# Designing a helical minibinder against KstR

A binding site that mixes aromatic and aliphatic side chains with charged ones poses a chemical problem: a binder has to cover the greasy surface without crowding it or stranding a charge away from water. The site here lay on the HTH-type transcriptional repressor KstR from Eubacteriales, and the binder had 71 residues. All structures and binding effects below came from computation, not from experiment.

Target sequence: MNKTVTSREAILAASQKLVMEKGLQAVNMRTVASVCGVAVGSVYNYFPSKAELLTATVENVWREIFHMPEGSVQFLNFADSVAWVYERIQKGSKQYPGFFTLHSMSFAAGEKETGRLKMEQYFDHMKTELCRVLKMDQCVNPEAFNDKLTPRSFVDLVFTNITSSLLEEKRDCSALIEIIKRVIY

Starting binder: DDDDDDDDDDDDNDEEEEEVFALIAGAILTFILASLLRGRGDENVEEEDKEFRERLTAFVEELLEEAEKRQ

In silico complex, binder last:
């Protein structure tokens, strides 16, 4: 076991440093091994492919962007969840400019049809979890929804506003949050 | 100078490569946000996340292969 230079965490830290300094496209097996001062085979012991290294690296970056101190993360209601998502994505786009945060949001806006189609299932996954937060929110007015405004259609509207607002680089989402509160609470 | 049109091909490839990385970053973003919005769940939720993560890695591999075939 290589205690001096190699661990899964050390490799991911080196990979994340590359993302911060040179962008996501700089990550590959050889470059990460060079930063760690190890042979490429050592990286392959922990990450059998470039796809696995990239997936773990991107996951680690996003978890850092969304990391909150223990005991301070409370999703008490839907409006707070939306505000949190907006703030963290906005902060992350500034912290990791070469990480394609805003480019990723452009797929939700439909600016490039191919990217939108490939991302559709992933955006649907996110919207499903927002719907779950909404359904678990005990403060929601039970009469807020009807045949024309369902929980899912409401989440669709909110999601569209979040992505458009991020692309327009709006300072905050306070107007969206006020609308949410008036509609569902 | 007379017959040199290589710059157009290079520009298209650069934009497509950026799209691949934006797709990778965005797909994993949705997974991480979905996981964080759920918080600590029961074992059924954790098992669903594990299956979705496997699909994410396969998606990343497909995107990387497509990028290699284009260049």
């Amino acid at each position: 076991m290589n205690k001096t230079v190699t661990s899964r965490e050390a490799i991911l830290a080196a990979s994340q440093k590359l993302v911060m300094e040179k962008g996501l496209q700089a990550v590959n097996m050889r470059t990460v091994a060079s930063v760690c001062g190890v042979a490429v085979g050592s990286v392959y012991n922990y990450f059998p492919s470039k796809a696995e290294l990239l997936t773990a690296t991107v996951e680690n970056v996003w978890r850092e962007i969304f990391h909150m101190p223990e005991g301070s993360v409370q999703f008490l209601n839907f409006a707070d969840s939306v505000a949190w998502v907006y703030e963290r994505i906005q902060k992350g786009s500034k912290q990791y400019p070469g990480f394609f945060t805003l480019h990723s949001m452009s797929f939700a806006a439909g600016e490039k049809e191919t990217g939108r189609l490939k991302m559709e299932q992933y955006f649907d996954h996110m919207k499903t979890e927002l719907c779950r937060v909404l359904k678990m929110d005990q403060c929601v007015n039970p009469e807020a929804f009807n045949d024309k405004l369902t929980p899912r259609s409401f989440v669709d509207l909110v999601f569209t506003n979040i992505t458009s607002s991020l692309l327009e680089e709006k300072r905050d989402c306070s107007a969206l949050i006020e609308i949410i509160k008036r509609v569902i609470y | 100078d007379d017959d040199d049109d290589d710059d157009d091909d290079d520009d298209d490839n650069d934009e497509e490569e950026e799209e691949v990385f934006a797709l990778i970053a965005g797909a994993i973003l949705t997974f991480i946000l979905a996981s964080l919005l759920r918080g600590r769940g029961d074992e059924n939720v954790e098992e669903e996340d594990k299956e979705f993560r496997e699909r994410l890695t396969a998606f990343v591999e497909e995107l990387l292969e497509e990028a290699e075939k284009r260049q």

In the starting model, binder helix 1 ran past target W62, F66, F107 and Y122, while helix 2 reached target A51, K118 and Y122. Mutations always refer to the binder. Each mutant was built on the current lead, at first the starting design, and compared with it.

## Helix 1 and the aromatic surface

In the A25→I, E43→P mutant, predicted recognition of the target was intact, and the current lead stayed. Isoleucine kept alanine's backbone hydrogen bond to target W62 and its contact with F99, and also reached target L24. Binder A22 lost target H103, perhaps offsetting that gain. Loop position 43 made no lasting contact with either side chain.

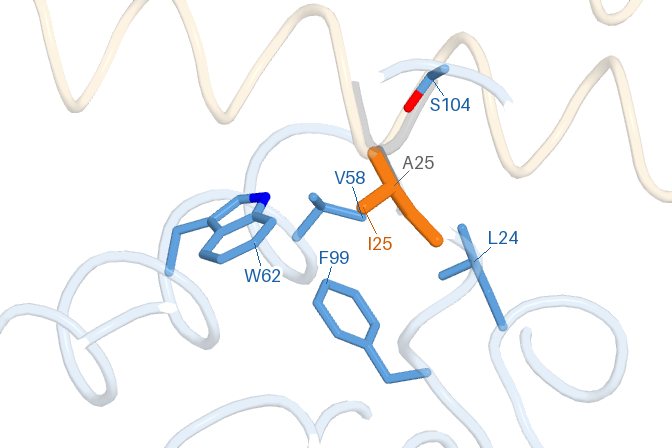
A25→I beside target L24, V58, W62, F99 and S104, with the old side chain gray, the new one orange and target residues blue. In every panel, a dashed line is a polar contact in that particular model; the text counts only contacts that most of the models share.

Together, E18→M, A22→E and L33→K pushed predicted binding sharply downward. No reliable complex emerged. Binder E18 had touched target F100, A22 had sat against H103 and F107, and L33 had nestled among F66, V85, I89 and M126. Burying charges at 22 and 33 was a plausible cost, though neither was tested alone.

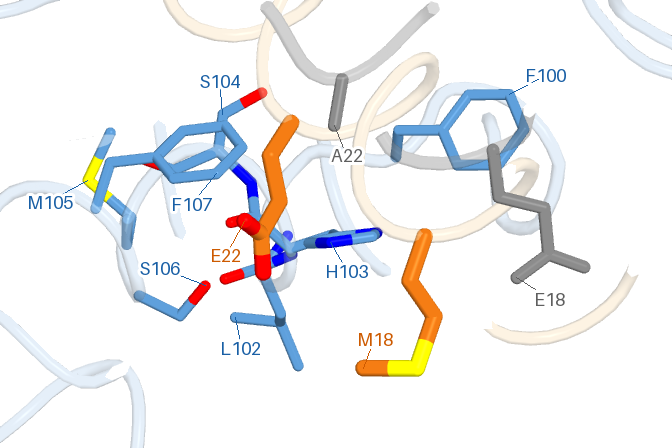
A22→E and E18→M laid onto the earlier design's pose, near target F100, H103, S104 and F107.

The A22→V, R55→N, F59→Y mutant was predicted to bind more weakly than the current lead. Valine touched only target S104, giving up alanine's hydrogen bond there and its contacts with H103 and F107. Tyrosine kept target K118 but lost Y122, which binder R55 had only grazed, and the salt bridge from binder E66 to target K118 disappeared. Any of these losses could have mattered.

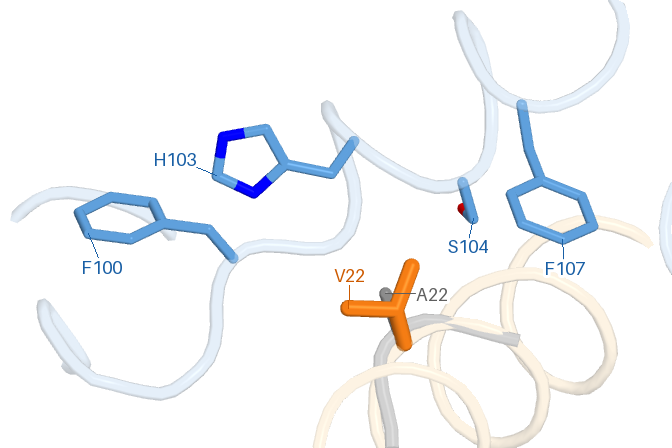
A22→V with target F100, H103, S104 and F107.

Combining L29→G, L33→H and L36→R greatly lowered predicted affinity. The binder could not be placed with confidence. All three leucines had met target F66, with L29 also against W62 and L36 against W84. Glycine offers no side chain and destabilizes helices, and the other replacements are polar, so the set probably dismantled a hydrophobic face.

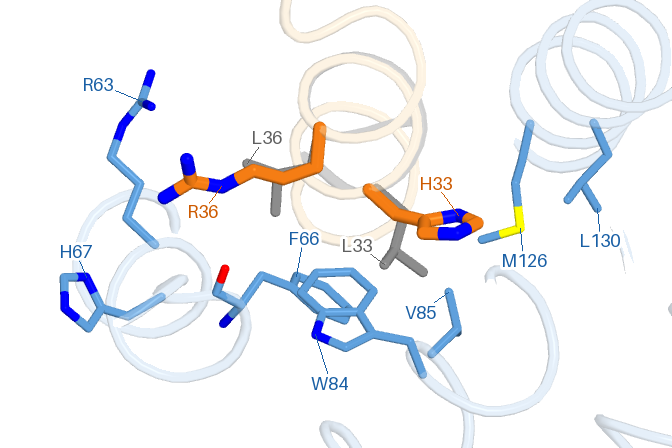
L33→H and L36→R near target F66, W84, V85 and M126.

In the A22→G, L29→E, L63→Y mutant, modelled recognition was far poorer. Again there was no dependable pose. Glutamate would have put a charge where leucine had covered target W62 and F66, and glycine removed the methyl group facing F107. Binder L63 had merely brushed target K118.

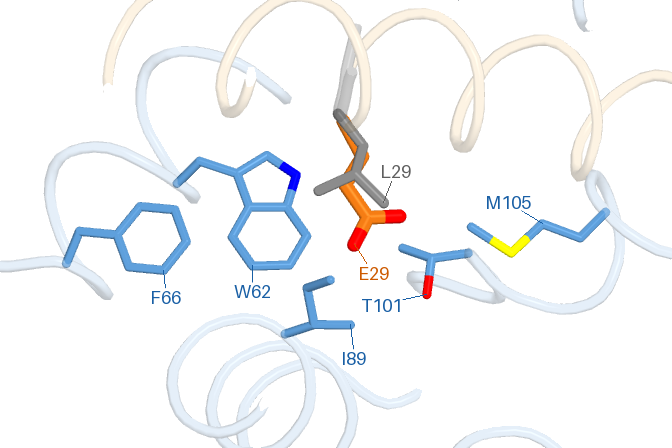
L29→E near target W62, F66, I89 and M105.

The pair F21→V and L29→F moved predicted binding downward. Valine retained target L24 and Q25 but no longer reached F100. The new ring at 29 kept target W62 and traded F66 for I89 and M105. Since the mutations came together, the loss could not be assigned to either.

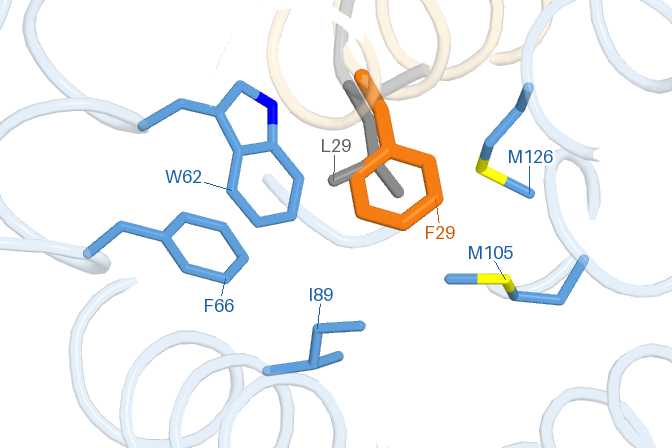
L29→F with target W62, F66, I89, M105 and M126.

## Helix 2 and the patch around target A51

Set against the current lead, the L64→W mutant was expected to bind much more weakly. Leucine had rested on target K50, A51 and L54, whereas tryptophan touched only L54. This single mutation suggested that a broad, rigid indole fitted the patch poorly, despite being hydrophobic.

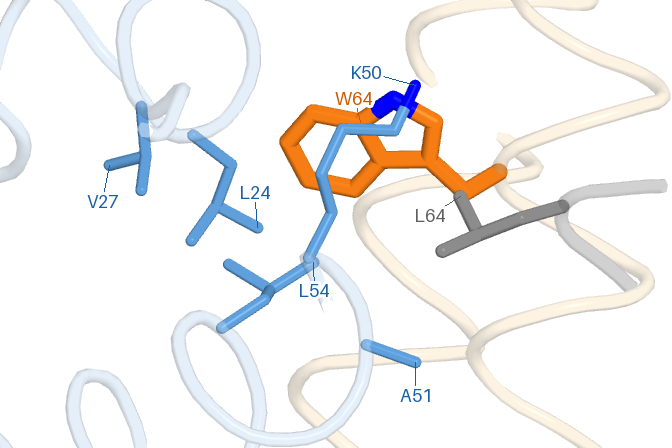
L64→W near target K50, A51 and L54.

The L29→M, V60→Q pair cut predicted affinity steeply. Methionine preserved the contacts with target W62 and F66, but glutamine lost valine's seat on A51 and only skimmed E52 and T55. The binder shifted, with its F21 leaving target L24 and Q25 for L54. The polar residue at 60 was the likelier cause, though it was not isolated.

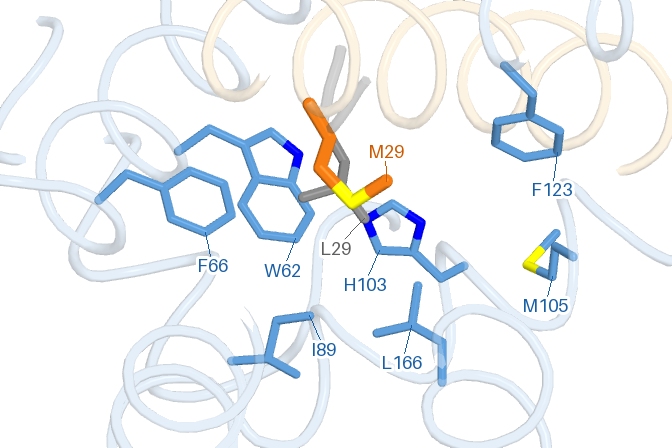
L29→M with target W62, F66, I89 and M105.

## The flanks of the interface

In the L23→F mutant, predicted recognition was better, and it became the current lead. Phenylalanine kept target G115, K118 and M119 and exchanged F107 for Y122. A flat ring may have suited the opening left by the glycine and the neighbouring tyrosine. The pose also moved, bringing binder F21 and I24 onto target L54 and taking binder A34 and F52 off target H125, so the benefit may not have been purely local.

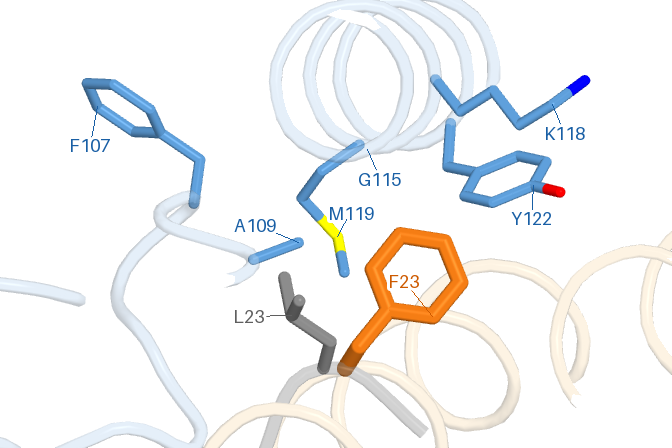
L23→F among target F107, G115, K118, M119 and Y122.

Together, I28→S, T30→V and L37→K drove computed binding far downward. No trustworthy pose was found. Binder I28 had covered target T55, V58, E59 and W62, T30 had met Y122 and F123, and L37 had lain against F75, E129, L130 and V133. Lysine might have paired with target E129, but it and serine both removed hydrophobic surface.

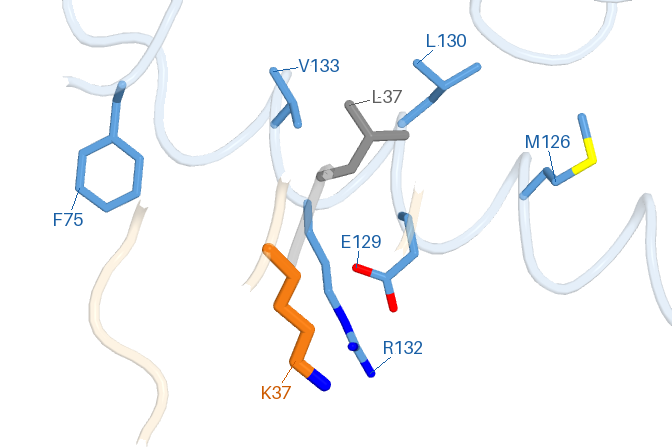
L37→K near target F75, E129, L130 and V133.

The E19→R, L56→R, E61→H mutant was predicted to bind far more weakly than the current lead. Its placement was uncertain. Binder E19 had only skirted the target loop around E111, L56 had touched target T55, and E61 had hydrogen-bonded to S49 beside A51. Disturbing the helix 2 contacts, or adding so much positive charge, could have been responsible.

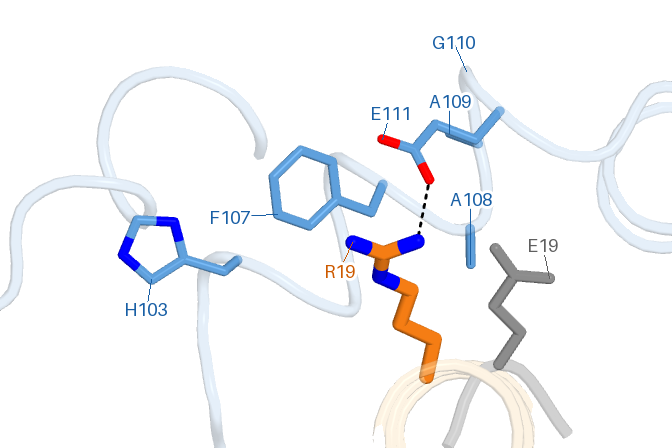
E19→R near target H103, F107 and the loop from A108 to E111.

## The middle of helix 1 and its neighbours

The I24→L, D49→M pair raised predicted affinity, and both mutations entered the current lead. Leucine touched the same target residues as isoleucine: L54, T55 and V58. Methionine reached target E59, where aspartate had made no stable contact, and binder F31 and A34 settled onto target H125. Removing an acid near target E59 may have helped, but the two effects were not separated.

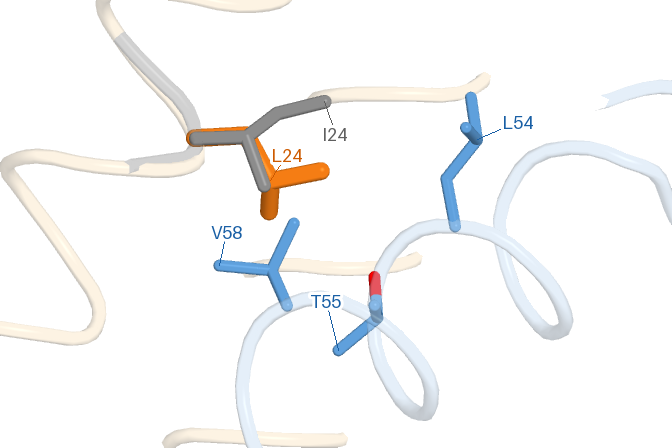
I24→L against target L54, T55 and V58.

In the L24→A, F31→N, L33→D mutant, computed recognition was much poorer. The model gave no convincing complex. Alanine shortened the side chain facing target L54, T55 and V58, and asparagine removed the ring on H125. Aspartate placed a charge toward target F66, V85 and M126, where shedding its water would probably have been costly.

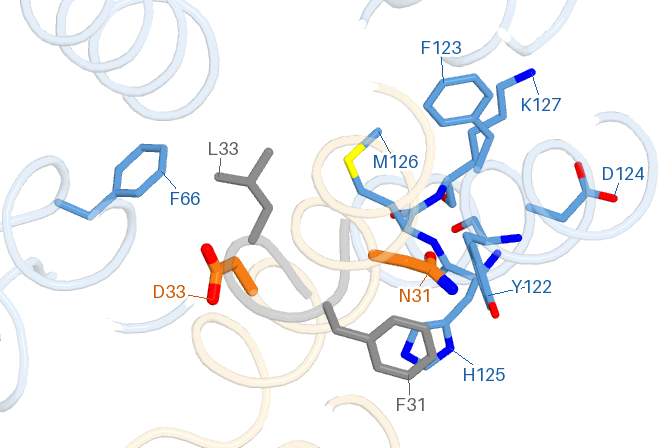
L33→D and F31→N laid onto the earlier design's pose, near target F66, Y122, H125 and M126.

Together, A25→I, I28→L and L29→F pushed predicted binding upward, and all three were carried forward. Binder I25 added target L24 and V58 to alanine's contacts, while L28 kept T55, V58 and E59 but released W62. Binder F29 retained target W62, F66 and I89 and extended to F107 and L166, apparently filling the hydrophobic space more fully. A25→I had appeared earlier in a neutral mutant and L29→F in a weaker one, so their value may have depended on the accompanying mutations or the shifted pose.

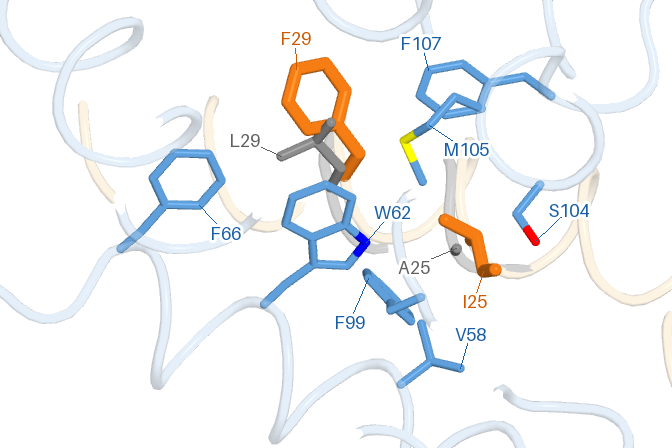
L29→F and A25→I with target V58, W62, F66, F99 and F107.

The A22→S, L24→I mutant and the current lead were predicted to bind about equally, so the lead stayed. Serine only brushed target H103 and S104, where alanine had rested on S104 and F107. Isoleucine matched leucine's partners, and new helix 2 contacts with target T55 and E59 may have compensated.

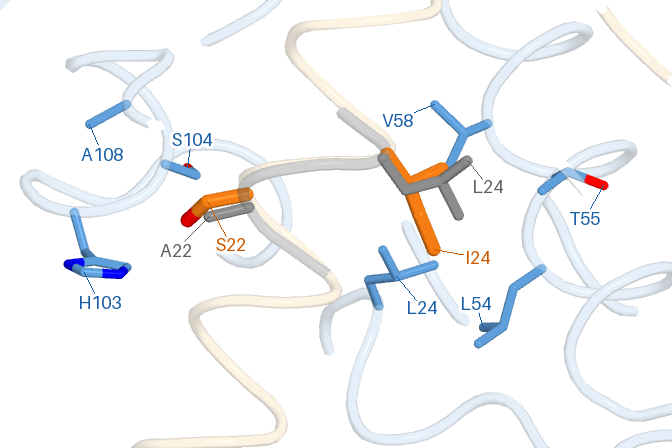
L24→I and A22→S near target L54, T55, V58, H103 and S104.

The D1→N, I32→V pair left predicted affinity essentially unchanged and was not kept. Position 1 stayed clear of the target. Valine lost target E59 but held W62 and R63, and binder T30 gained target M126. A slightly smaller hydrophobe evidently sufficed at 32.

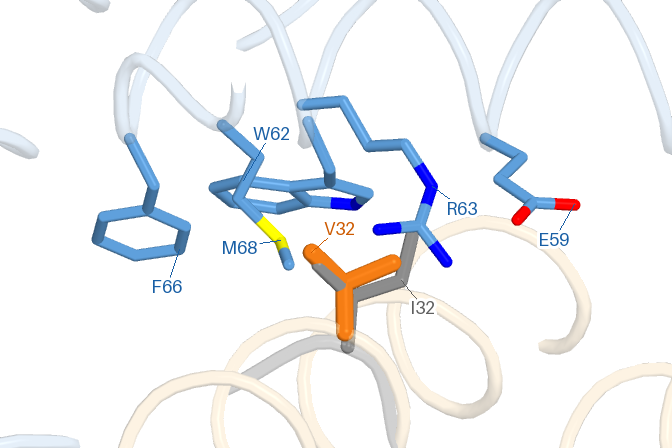
I32→V with target E59, W62, R63 and F66.

## Polar edges of the interface

In the T57→V mutant, modelled recognition was intact, and the current lead remained. Valine kept target A51 and E52 and replaced threonine's hydrogen bond to T55 with a packing contact. The two side chains are similar in shape, which suggested that fit mattered more here than the hydroxyl.

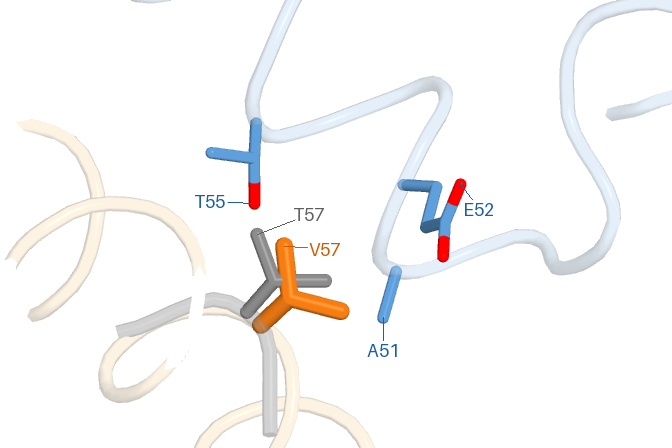
T57→V against target A51, E52 and T55.

The E18→Q, E19→R pair moved predicted binding neither way and was not adopted. Glutamine lost the backbone hydrogen bond to target H103. Arginine removed a like-charge encounter with target E111 but touched G110 without forming a salt bridge. Both positions were probably exposed enough for water to soften the charge changes.

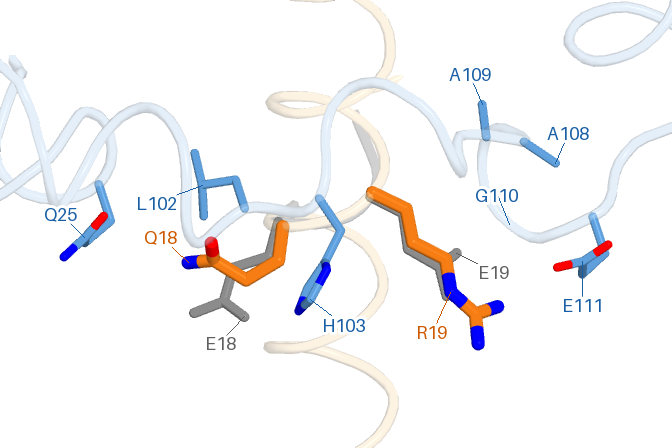
E19→R and E18→Q near target Q25, L102, H103, G110 and E111.

## The resulting complex

The best design carried L23→F, I24→L, A25→I, I28→L, L29→F and D49→M. It was predicted to bind far better than the start, with a confidently modelled interface, although binder M49 no longer showed a steady target contact.

Final binder: DDDDDDDDDDDDNDEEEEEVFAFLIGALFTFILASLLRGRGDENVEEEMKEFRERLTAFVEELLEEAEKRQ

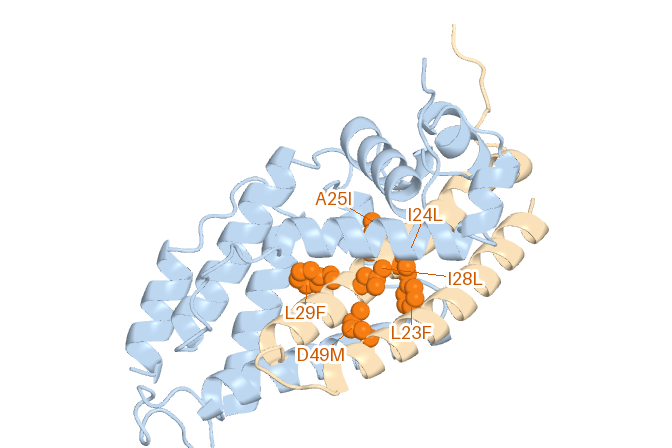
The whole final complex, with the target pale blue, the binder pale orange and side chains that differ from the start as orange spheres.

## What KstR wants from a binder

The predictions favored a continuous hydrophobic surface on helix 1. The clearest single gain was phenylalanine at binder position 23, against target G115, K118, M119 and Y122. Leucine or isoleucine suited 24 and 28, over target T55 and V58. Isoleucine at 25 and phenylalanine at 29, around target W62, were favored as a set with leucine at 28. Binder leucines at 33, 36 and 37 continued the surface across target F66, W84, M126 and L130, and small residues were tolerated at 22.

On helix 2, the models favored keeping compact aliphatic side chains at 60 and 64, over target A51. Binder positions 18, 19, 32 and 57 accepted the changes tried in neutral mutants.

The predictions argued against tryptophan at 64 and against charged or polar residues at 28, 29, 33, 36, 37 and 60, though the latter evidence came from combined mutations. Charge was better accommodated at the rim, where binder E17, R38, R53 and E66 formed modelled salt bridges with target K50, E129, E59 and K112, respectively.